# Side-chain replacements in a minibinder against glucosamine 6-phosphate N-acetyltransferase 2

Target, glucosamine 6-phosphate N-acetyltransferase 2 from Caudoviricetes: MKFILALSSTDPALKGYESALLKMIQTMDKREATYWKKSANLDILTEEMKCSSLSERWVDNTNILILLVKDSPIGFVEFTSTVGNSGARWLSICYLYVNRTYRGLGYGSALVDQVRNFAKIQQVDQLSLSVHASNKRANKFYKKYGFKEQTKYFTIKP

Starting binder, a 90-residue minibinder: MSKEALERLVRTAQAMVRFELLPILPEKAVDELLEKVGEKIRSGVKRTKDLSDVIEDKVYEETGDPDAQQLAFQIGRMVKRVVKAARARS

Structure prediction before any mutation:
């Protein structure tokens, strides 16, 4: 397996992978939109968002690592660096995706291993993420990988 | 983008921020933050980072908690994606 690291939407490393990456990102956007609709009755997946290009969706300080198997892109991880007000340095996993037919084969862990190595090279204080409580698959994966739960909060509809 | 579409975008962004942060912050602090979010969106945020910085800074100011600030970062990122997509196509 191979990895392609892209640090911006115009990164030369993305050449030939833009459409496949955009489709994987759109799959994750649909999952996120489902959460917002169910949890807050908000429709965040607009026609503009559905029709946007890769450059129109790429937010600042975003890094993407694409996983290739036999030269085919089958997953990605989106992560960002940030510096907190205390000066603490963080890497945060935002999206993690593996194509359904490739799940359960260690590819999710391989993507996280690469982000963890990037975090080590960048000398960050923590590698972090947040997962919606309703996403049981992701919760199970991250706990099994070794992430420790730090914070919970609870909501109720009025 | 029409005036009506912009105001719907502002209300959506504010609702996302309110939903996630009311459990963490005093209601008055959330209201102040929502006004700043609205101002940034209406002014045509020059960098998407500027929007998320407003959210993160307010959360850290109110809590002093790096974990709460990290959650604020994730909320800010999703709001930025919604706003950026809407503005790019308008």
């Amino acid at each position: 397996m191979k990895f392609i690291l892209a640090l911006s939407s115009t990164d030369p490393a993305l050449k030939g992978y833009e459409s496949a990456l955009l489709k994987m990102i759109q799959t994750m956007d649909k999952r996120e939109a489902t959460y917002w609709k169910k949890s807050a009755n908000l429709d965040i997946l607009t026609e503009e968002m559905k029709c946007s290009s890769l450059s129109e969706r790429w937010v600042d300080n975003t890094n993407i690592l694409i996983l290739l198997v036999k030269d085919s892109p089958i997953g990605f991880v989106e992560f960002t660096s940030t510096v907190g007000n205390s000066g603490a340095r963080w890497l945060s996993i935002c999206y993690l995706y593996v194509n359904r037919t490739y799940r359960g084969l260690g590819y999710g862990s391989a993507l996280v291993d690469q982000v963890r190595n990037f975090a080590k090279i960048q000398q960050v204080d923590q590698l972090s993420l947040s997962v919606h409580a309703s996403n049981k698959r992701a919760n199970k994966f991250y706990k099994k990988y070794g992430f420790k739960e730090q914070t919970k909060y609870f909501t109720i509809k009025p | 983008m029409s005036k009506e579409a912009l105001e719907r975008l502002v209300r959506t962004a504010q609702a996302m921020v309110r939903f996630e942060l009311l459990p963490i912050l005093p209601e008055k602090a959330v209201d102040e933050l929502l006004e700043k979010v609205g101002e940034k969106i209406r002014s045509g945020v020059k960098r998407t980072k500027d929007l998320s910085d407003v959210i993160e800074d307010k959360v850290y100011e109110e809590t002093g908690d790096p974990d709460a600030q990290q959650l604020a970062f994730q909320i800010g990122r999703m709001v930025k994606r919604v706003v950026k997509a809407a503005r790019a196509r308008s």

The site centres on target strands carrying Glu78, Thr80, Thr82, Trp90, Ser92 and Ser128. Around them lie loops bearing Val59, Asp60 and Asn85, and helical stretches bearing Asp29, Tyr35, Trp36, Ser39 and Met49. Binder helix 4 runs across the strands, helix 1 rests beside target Trp36, and helix 3 reaches the loops.

All structures and binding outcomes here come from computational prediction, and none has been measured. Each mutant is built on, and compared with, the best design so far, called the template.

## The Asp60 loop and the strand surface of the target

The first mutant carries Thr48→Val in binder helix 3, and computed binding goes up. The threonine side chain hydrogen-bonds to both the side chain and the backbone of target Asp60. Valine, similar in shape but nonpolar, rests against Asp60 instead, while the hydrogen bond from the binder backbone stays. Binder Lys80 gains a salt bridge to Asp60, and binder Glu56 engages target Asn85. The hydroxyl therefore appears dispensable, and Val48 enters the template.

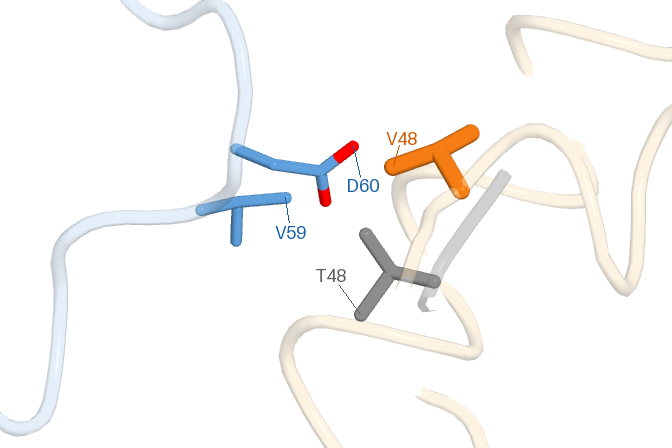
Thr48→Val beside target Val59 and Asp60, with the old binder laid onto the new pose, the old side chain gray, the new one orange and target residues blue. Only one of the repeated predictions is pictured each time, with dashes for its possible hydrogen bonds; the text counts only contacts that most of the models share.

Ala15→Phe in helix 1 comes with Phe73→Tyr in helix 4, and the predicted effect is strongly negative. Binder Ala15 sits against target Leu42, which the larger phenylalanine only grazes. Tyr73 keeps the ring's contacts with target Thr80 and Thr82, reaches Trp90 and hydrogen-bonds to Asn61. Elsewhere, binder Met16 trades target Ile44 for Leu45, and binder Ala85 leaves target Met49. Added bulk may shift the helices, but neither replacement can be blamed alone.

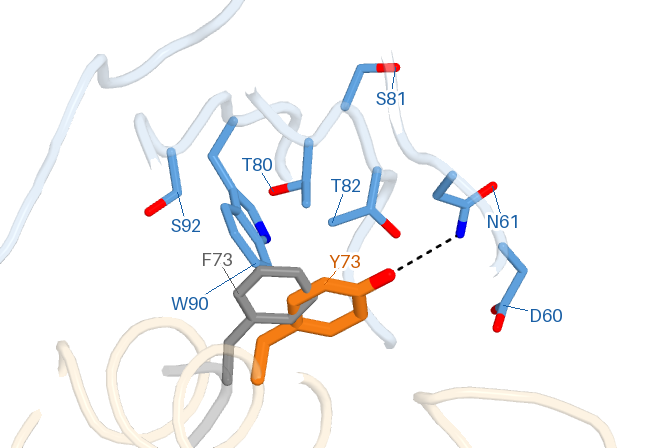
Phe73→Tyr among target residues including Asn61, Thr80, Thr82 and Trp90.

With Phe19→Val in helix 1 and Arg77→Leu in helix 4, computed binding goes down. Valine touches the same target residues as the ring it replaces: Trp36, Ser39 and Ala40. Leucine preserves the arginine's packing against target Thr80 and Cys94, but cannot supply its salt bridge to Glu78 or its hydrogen bond to Thr62. That polar loss is a plausible cause, although binder Arg81 picks up Glu78 and the smaller residue at 19 may also contribute.

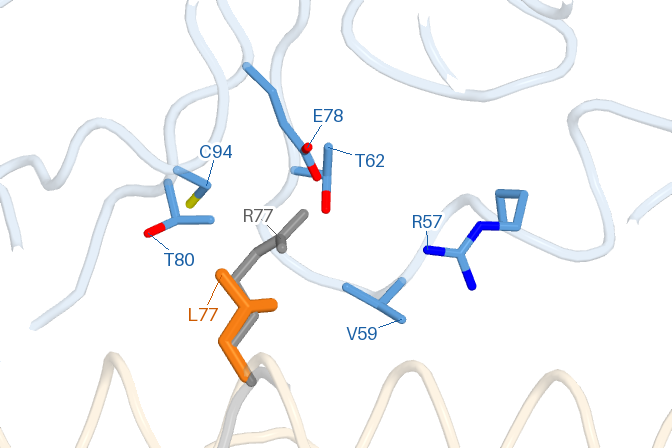
Arg77→Leu with target Arg57, Val59, Thr62, Glu78, Thr80 and Cys94.

## Binder helix 1 and the adjoining loop

Ile24→Ser, in the loop after helix 1, has a negative predicted effect. Isoleucine lies against the ring of target Tyr153, while the short, polar serine hardly reaches it. New contacts elsewhere, including a hydrogen bond from binder Arg81 to target Tyr95, do not compensate. Nonpolar cover for Tyr153 seems to be useful.

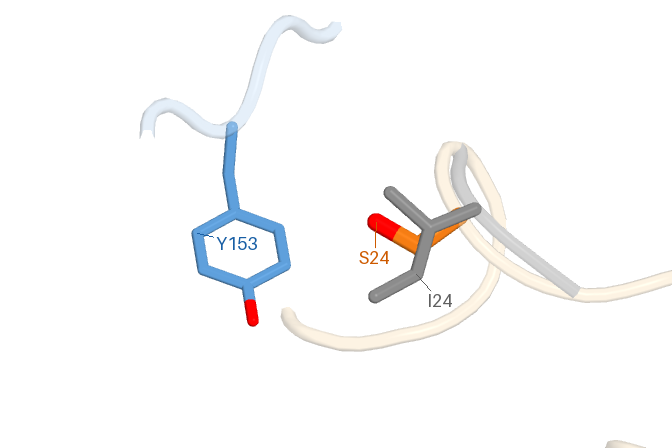
Ile24→Ser next to target Tyr153.

The next mutant pairs Phe19→His with Lys80→Met in helix 4, and the predicted effect is positive. Histidine keeps a flat ring against target Trp36, Ser39 and Ala40 and adds a hydrogen bond to Ser39, which phenylalanine cannot make. Methionine gives up the lysine's salt bridge to target Asp60 and only brushes Val59.

Other contacts change too. Binder Glu20 hydrogen-bonds to target Tyr35, binder Lys49 to target Thr82, and binder Tyr60 takes over from binder Glu56 beside target Asn85. The polar ring is an appealing explanation, but its share cannot be separated from that of Met80. Both replacements join Val48 in the template.

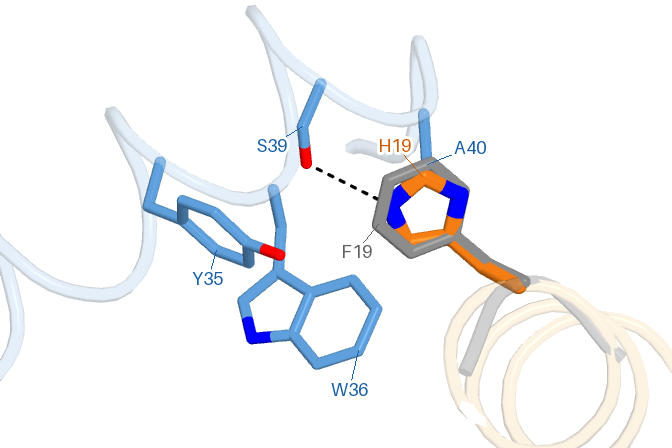
Phe19→His against target Tyr35, Trp36, Ser39 and Ala40.

## Along binder helix 4

Computed binding goes down sharply when Phe73→Ser is combined with Arg89→Ile. In the template, Phe73 covers target Thr80 and Thr82. Arg89, near the binder's C terminus, lies along target Glu48 and Met49 and hydrogen-bonds to the backbone of Glu47 and Lys50. The mutant cannot be placed reliably on the target, so its contacts are unknown. Serine lacks the ring's surface and isoleucine the arginine's hydrogen-bond donors, which may loosen the middle and end of the helix at once.

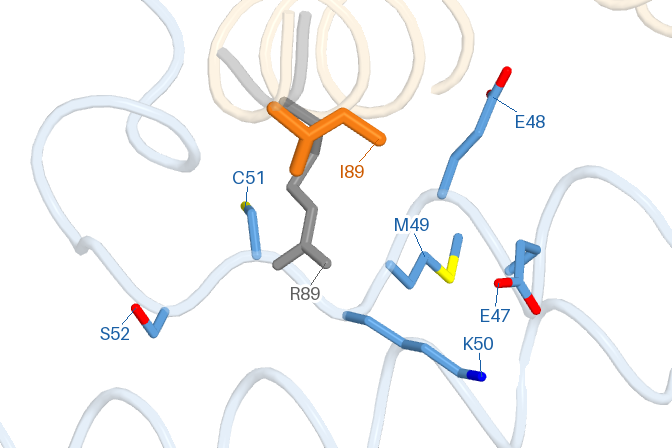
Arg89→Ile with the target stretch from Glu47 to Ser52.

For Gln70→Asn together with Arg77→Phe, the predicted effect is negative. Asparagine, one methylene shorter than glutamine, keeps the contact with target Trp90 and the hydrogen bond to Ser128, but loses the bond to Ser92. Phenylalanine still touches target Val59 and Cys94, yet it drops the Thr62 hydrogen bond and puts an uncharged ring against Glu78 in place of a salt bridge. Either loss could matter, and the result agrees with the Leu77 mutant in suggesting that packing alone serves this position less well.

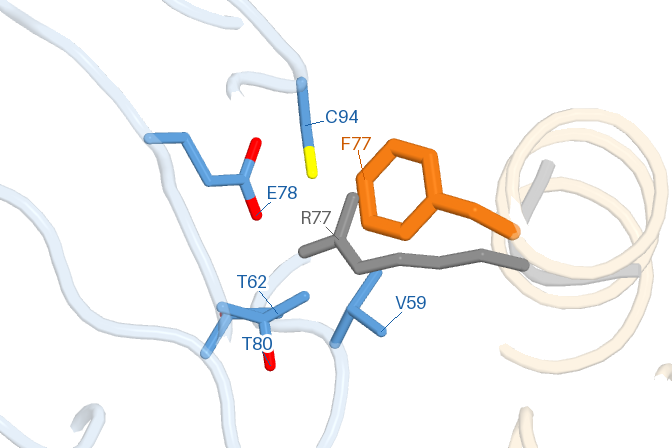
Arg77→Phe with target Val59, Thr62, Glu78, Thr80 and Cys94.

Pro66→Met, at the start of helix 4, sends computed binding far down. The compact proline ring sits against target Trp90, whereas methionine makes only a glancing contact with Ser86. Binder Tyr60 loses its packing against target Asn85, binder Gln69 its bond to that residue's backbone, and binder Lys49 its bond to target Thr82. Proline may both fit Trp90 and stiffen the start of the helix, holding its neighbours in place.

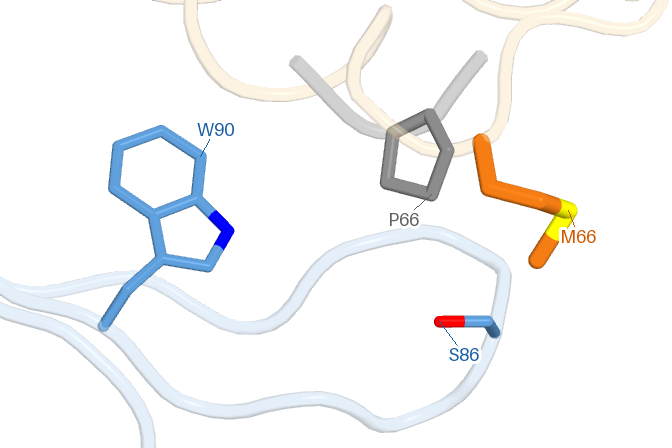
Pro66→Met near target Ser86 and Trp90.

On its own, Phe73→Ile has a strongly negative predicted effect. Phenylalanine spans target Thr80 and Thr82, but isoleucine reaches only Thr82. Binder Pro66 also parts from target Trp90, and binder Tyr60 from target Asn85. Hydrophobicity alone seems insufficient here. A flat, unsubstituted ring may suit this surface best, which would also fit the tyrosine and serine mutants, though each of those carries another replacement.

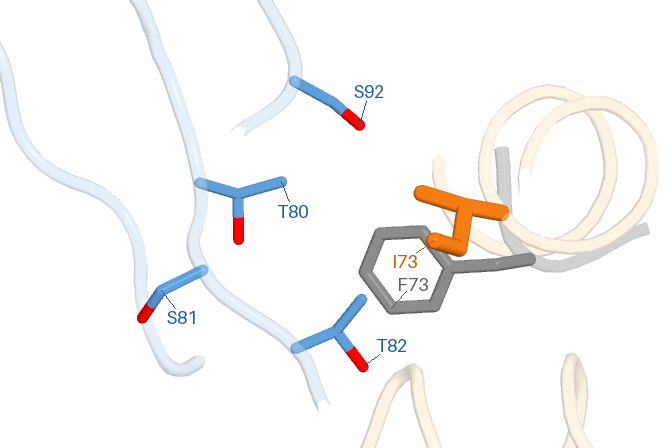
Phe73→Ile over target Thr80, Ser81, Thr82 and Ser92.

Toward the far end of the helix, Ala85→Ile brings computed binding down. Both side chains touch target Met49, so the added bulk finds no new packing partner. Meanwhile binder Lys49, Asp57 and Tyr60, all in helix 3, lose their contacts with target Thr82 and Asn85. The branched side chain may tilt the binder, although the local contacts do not explain the result.

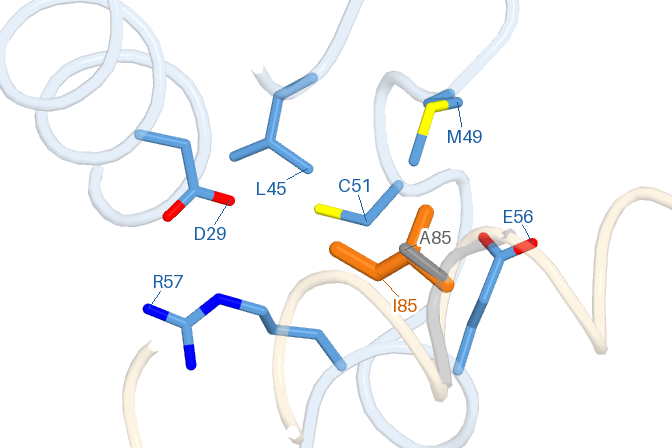
Ala85→Ile amid target Asp29, Leu45, Met49, Cys51, Glu56 and Arg57.

## Around target Thr82, Asn85 and Trp90

This mutant combines Lys49→Tyr in helix 3 with Gln70→Ala in helix 4, and computed binding goes down steeply. Tyrosine exchanges the lysine's hydrogen bond to target Thr82 for packing there and a bond to the Val83 backbone. Alanine still touches target Trp90 but has no amide to offer Ser92 and Ser128. Binder Gln69 also switches its hydrogen bond from the target's Asn85 backbone to Thr82. Losing the bonds to the serines is a likely cost, consistent with the Asn70 mutant, but the tyrosine may share responsibility.

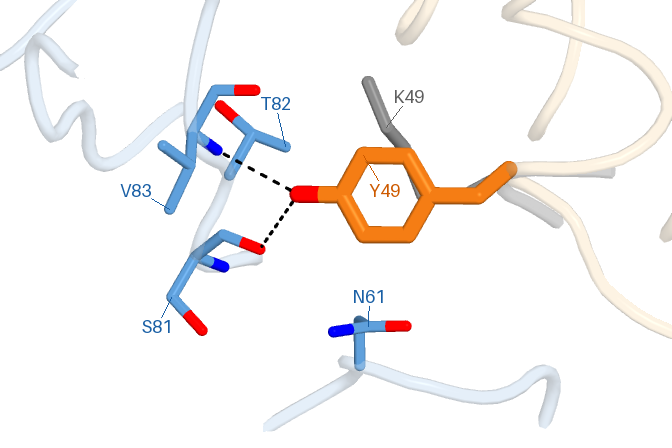
Lys49→Tyr with target Asn61, Ser81, Thr82 and Val83.

The predicted effect of Gln69→Leu, early in helix 4, is large and negative. Glutamine fits against target Gly84, Asn85 and Trp90, hydrogen-bonding to the backbone and side chain of Asn85. Leucine retains Gly84 and Trp90 and adds Thr82, but lets go of Asn85. Binder Glu56 engages that asparagine without making up the difference. This target loop appears to favor an amide that can pack and hydrogen-bond together.

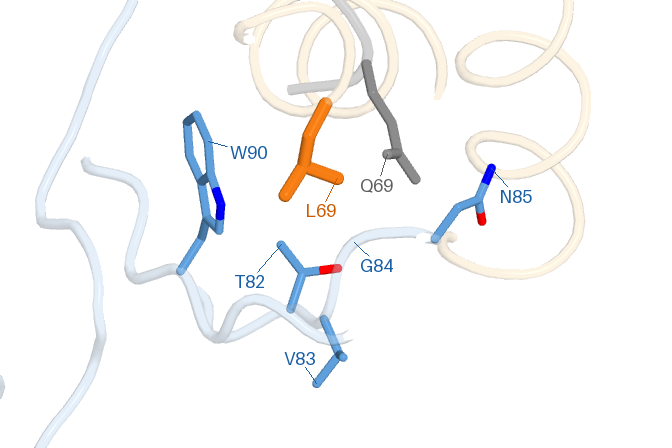
Gln69→Leu beside target Thr82, Val83, Gly84, Asn85 and Trp90.

## The target's flanking helices

Met78→Tyr and Lys84→Met, both in helix 4, leave computed binding essentially unchanged. Tyrosine keeps the contact with target Glu32 and extends to Ile44. At position 84, the lysine's hydrogen bonds to the backbone of target Ser55 and Trp58 give way to packing against Trp58 and Val59, with target Glu56 still in contact. Both positions may be tolerant, or a gain at one may cancel a loss at the other. The template keeps Met78 and Lys84.

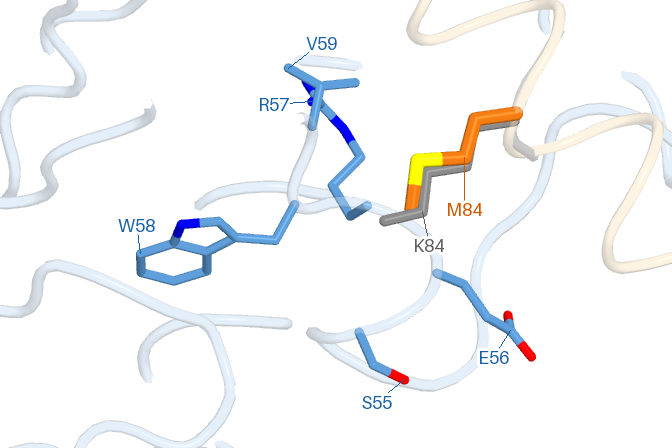
Lys84→Met along the target segment from Ser55 to Val59.

With Glu20→Phe in helix 1, computed binding goes down by a wide margin. Either residue lies against target Trp36, but only glutamate can accept a hydrogen bond from the hydroxyl of Tyr35. Binder Lys49, Asp57 and Tyr60 also lose their contacts with target Thr82 and Asn85. Although this patch is aromatic, it seems to call for a polar partner at position 20.

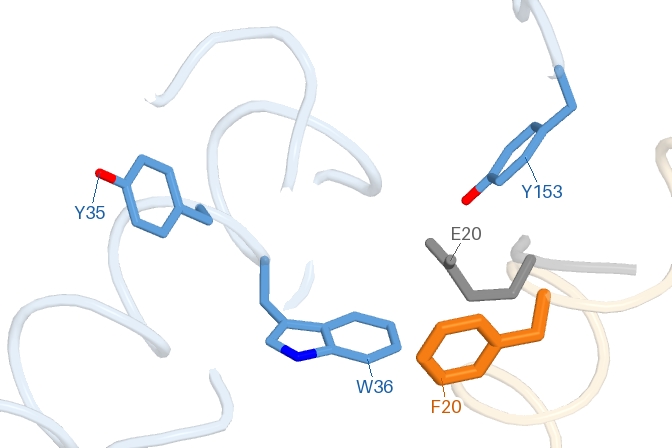
Glu20→Phe with target Tyr35, Trp36 and Tyr153.

## The target's serine patch

Thr12→Ser in helix 1 accompanies Gln74→Glu in helix 4, and the predicted effect is strongly negative. Binder Thr12 only skims target Leu42 and Ile44, while serine settles against Ile44. Binder Gln74 is in loose contact with target Ser92, Ile93, Leu129 and Ser130, while glutamate hydrogen-bonds to Ser92 and Ser130. These local gains do not account for the outcome. Removing a carboxylate from water may cost more than the new bonds return, and binder Lys49, Tyr60 and Pro66 all lose contacts, but neither replacement is tested alone.

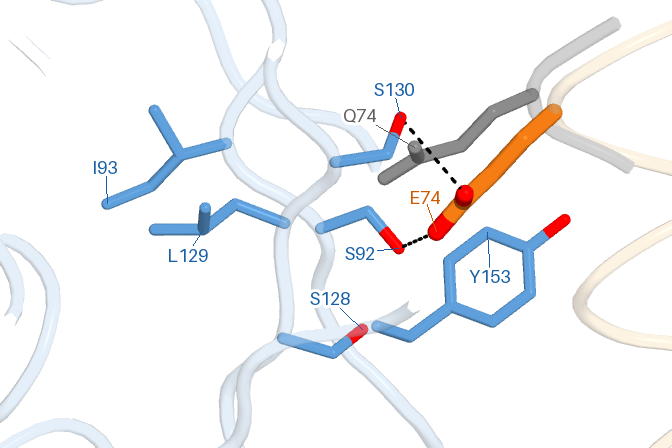
Gln74→Glu among target Ser92, Ile93, Ser128, Leu129, Ser130 and Tyr153.

## The whole interface

The best design carries Thr48→Val, Phe19→His and Lys80→Met. Its computed binding is far above that of the starting binder, and its interface is predicted with confidence.

Final binder: MSKEALERLVRTAQAMVRHELLPILPEKAVDELLEKVGEKIRSGVKRVKDLSDVIEDKVYEETGDPDAQQLAFQIGRMVMRVVKAARARS

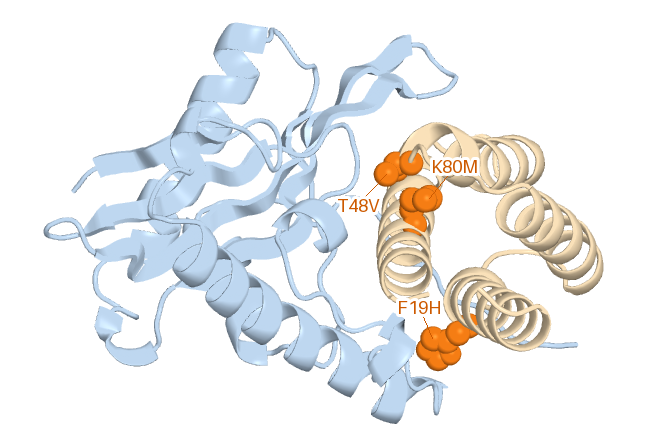
The final complex, with the target pale blue, the binder pale orange and the changed side chains His19, Val48 and Met80 as orange spheres.

The predictions favor an interface carried mainly by binder helix 4. Single replacements support a compact proline at 66 against target Trp90, a glutamine amide at 69 for target Asn85, a phenyl ring at 73 over target Thr80 and Thr82, and a small alanine at 85 beside target Met49. Paired replacements suggest, less firmly, glutamine at 70 for target Ser92 and Ser128, arginine at 77 for target Glu78 and Thr62, and arginine at 89 for the target backbone near Met49. Binder Arg81 forms salt bridges with target Asp29 and Glu78 but is untested.

Outside that helix, the predictions favor a hydrogen-bond acceptor at 20 for target Tyr35, a nonpolar side chain at 24 for target Tyr153, and valine at 48 beside target Asp60. Histidine at 19, bonded to target Ser39, is favored in combination with methionine at 80, while positions 78 and 84 may offer some freedom.

The predictions argue against exchanging the polar groups at 20, 69 and probably 77 for hydrocarbon, altering the rings at 66 and 73, or enlarging 85. Bulk at 15 and a negative charge at 74 are also suspect. Many disfavored mutants lose the helix 3 contacts with target Thr82 and Asn85, even when the replacement is distant, so a new local contact is best judged by what it leaves intact across the rest of the interface.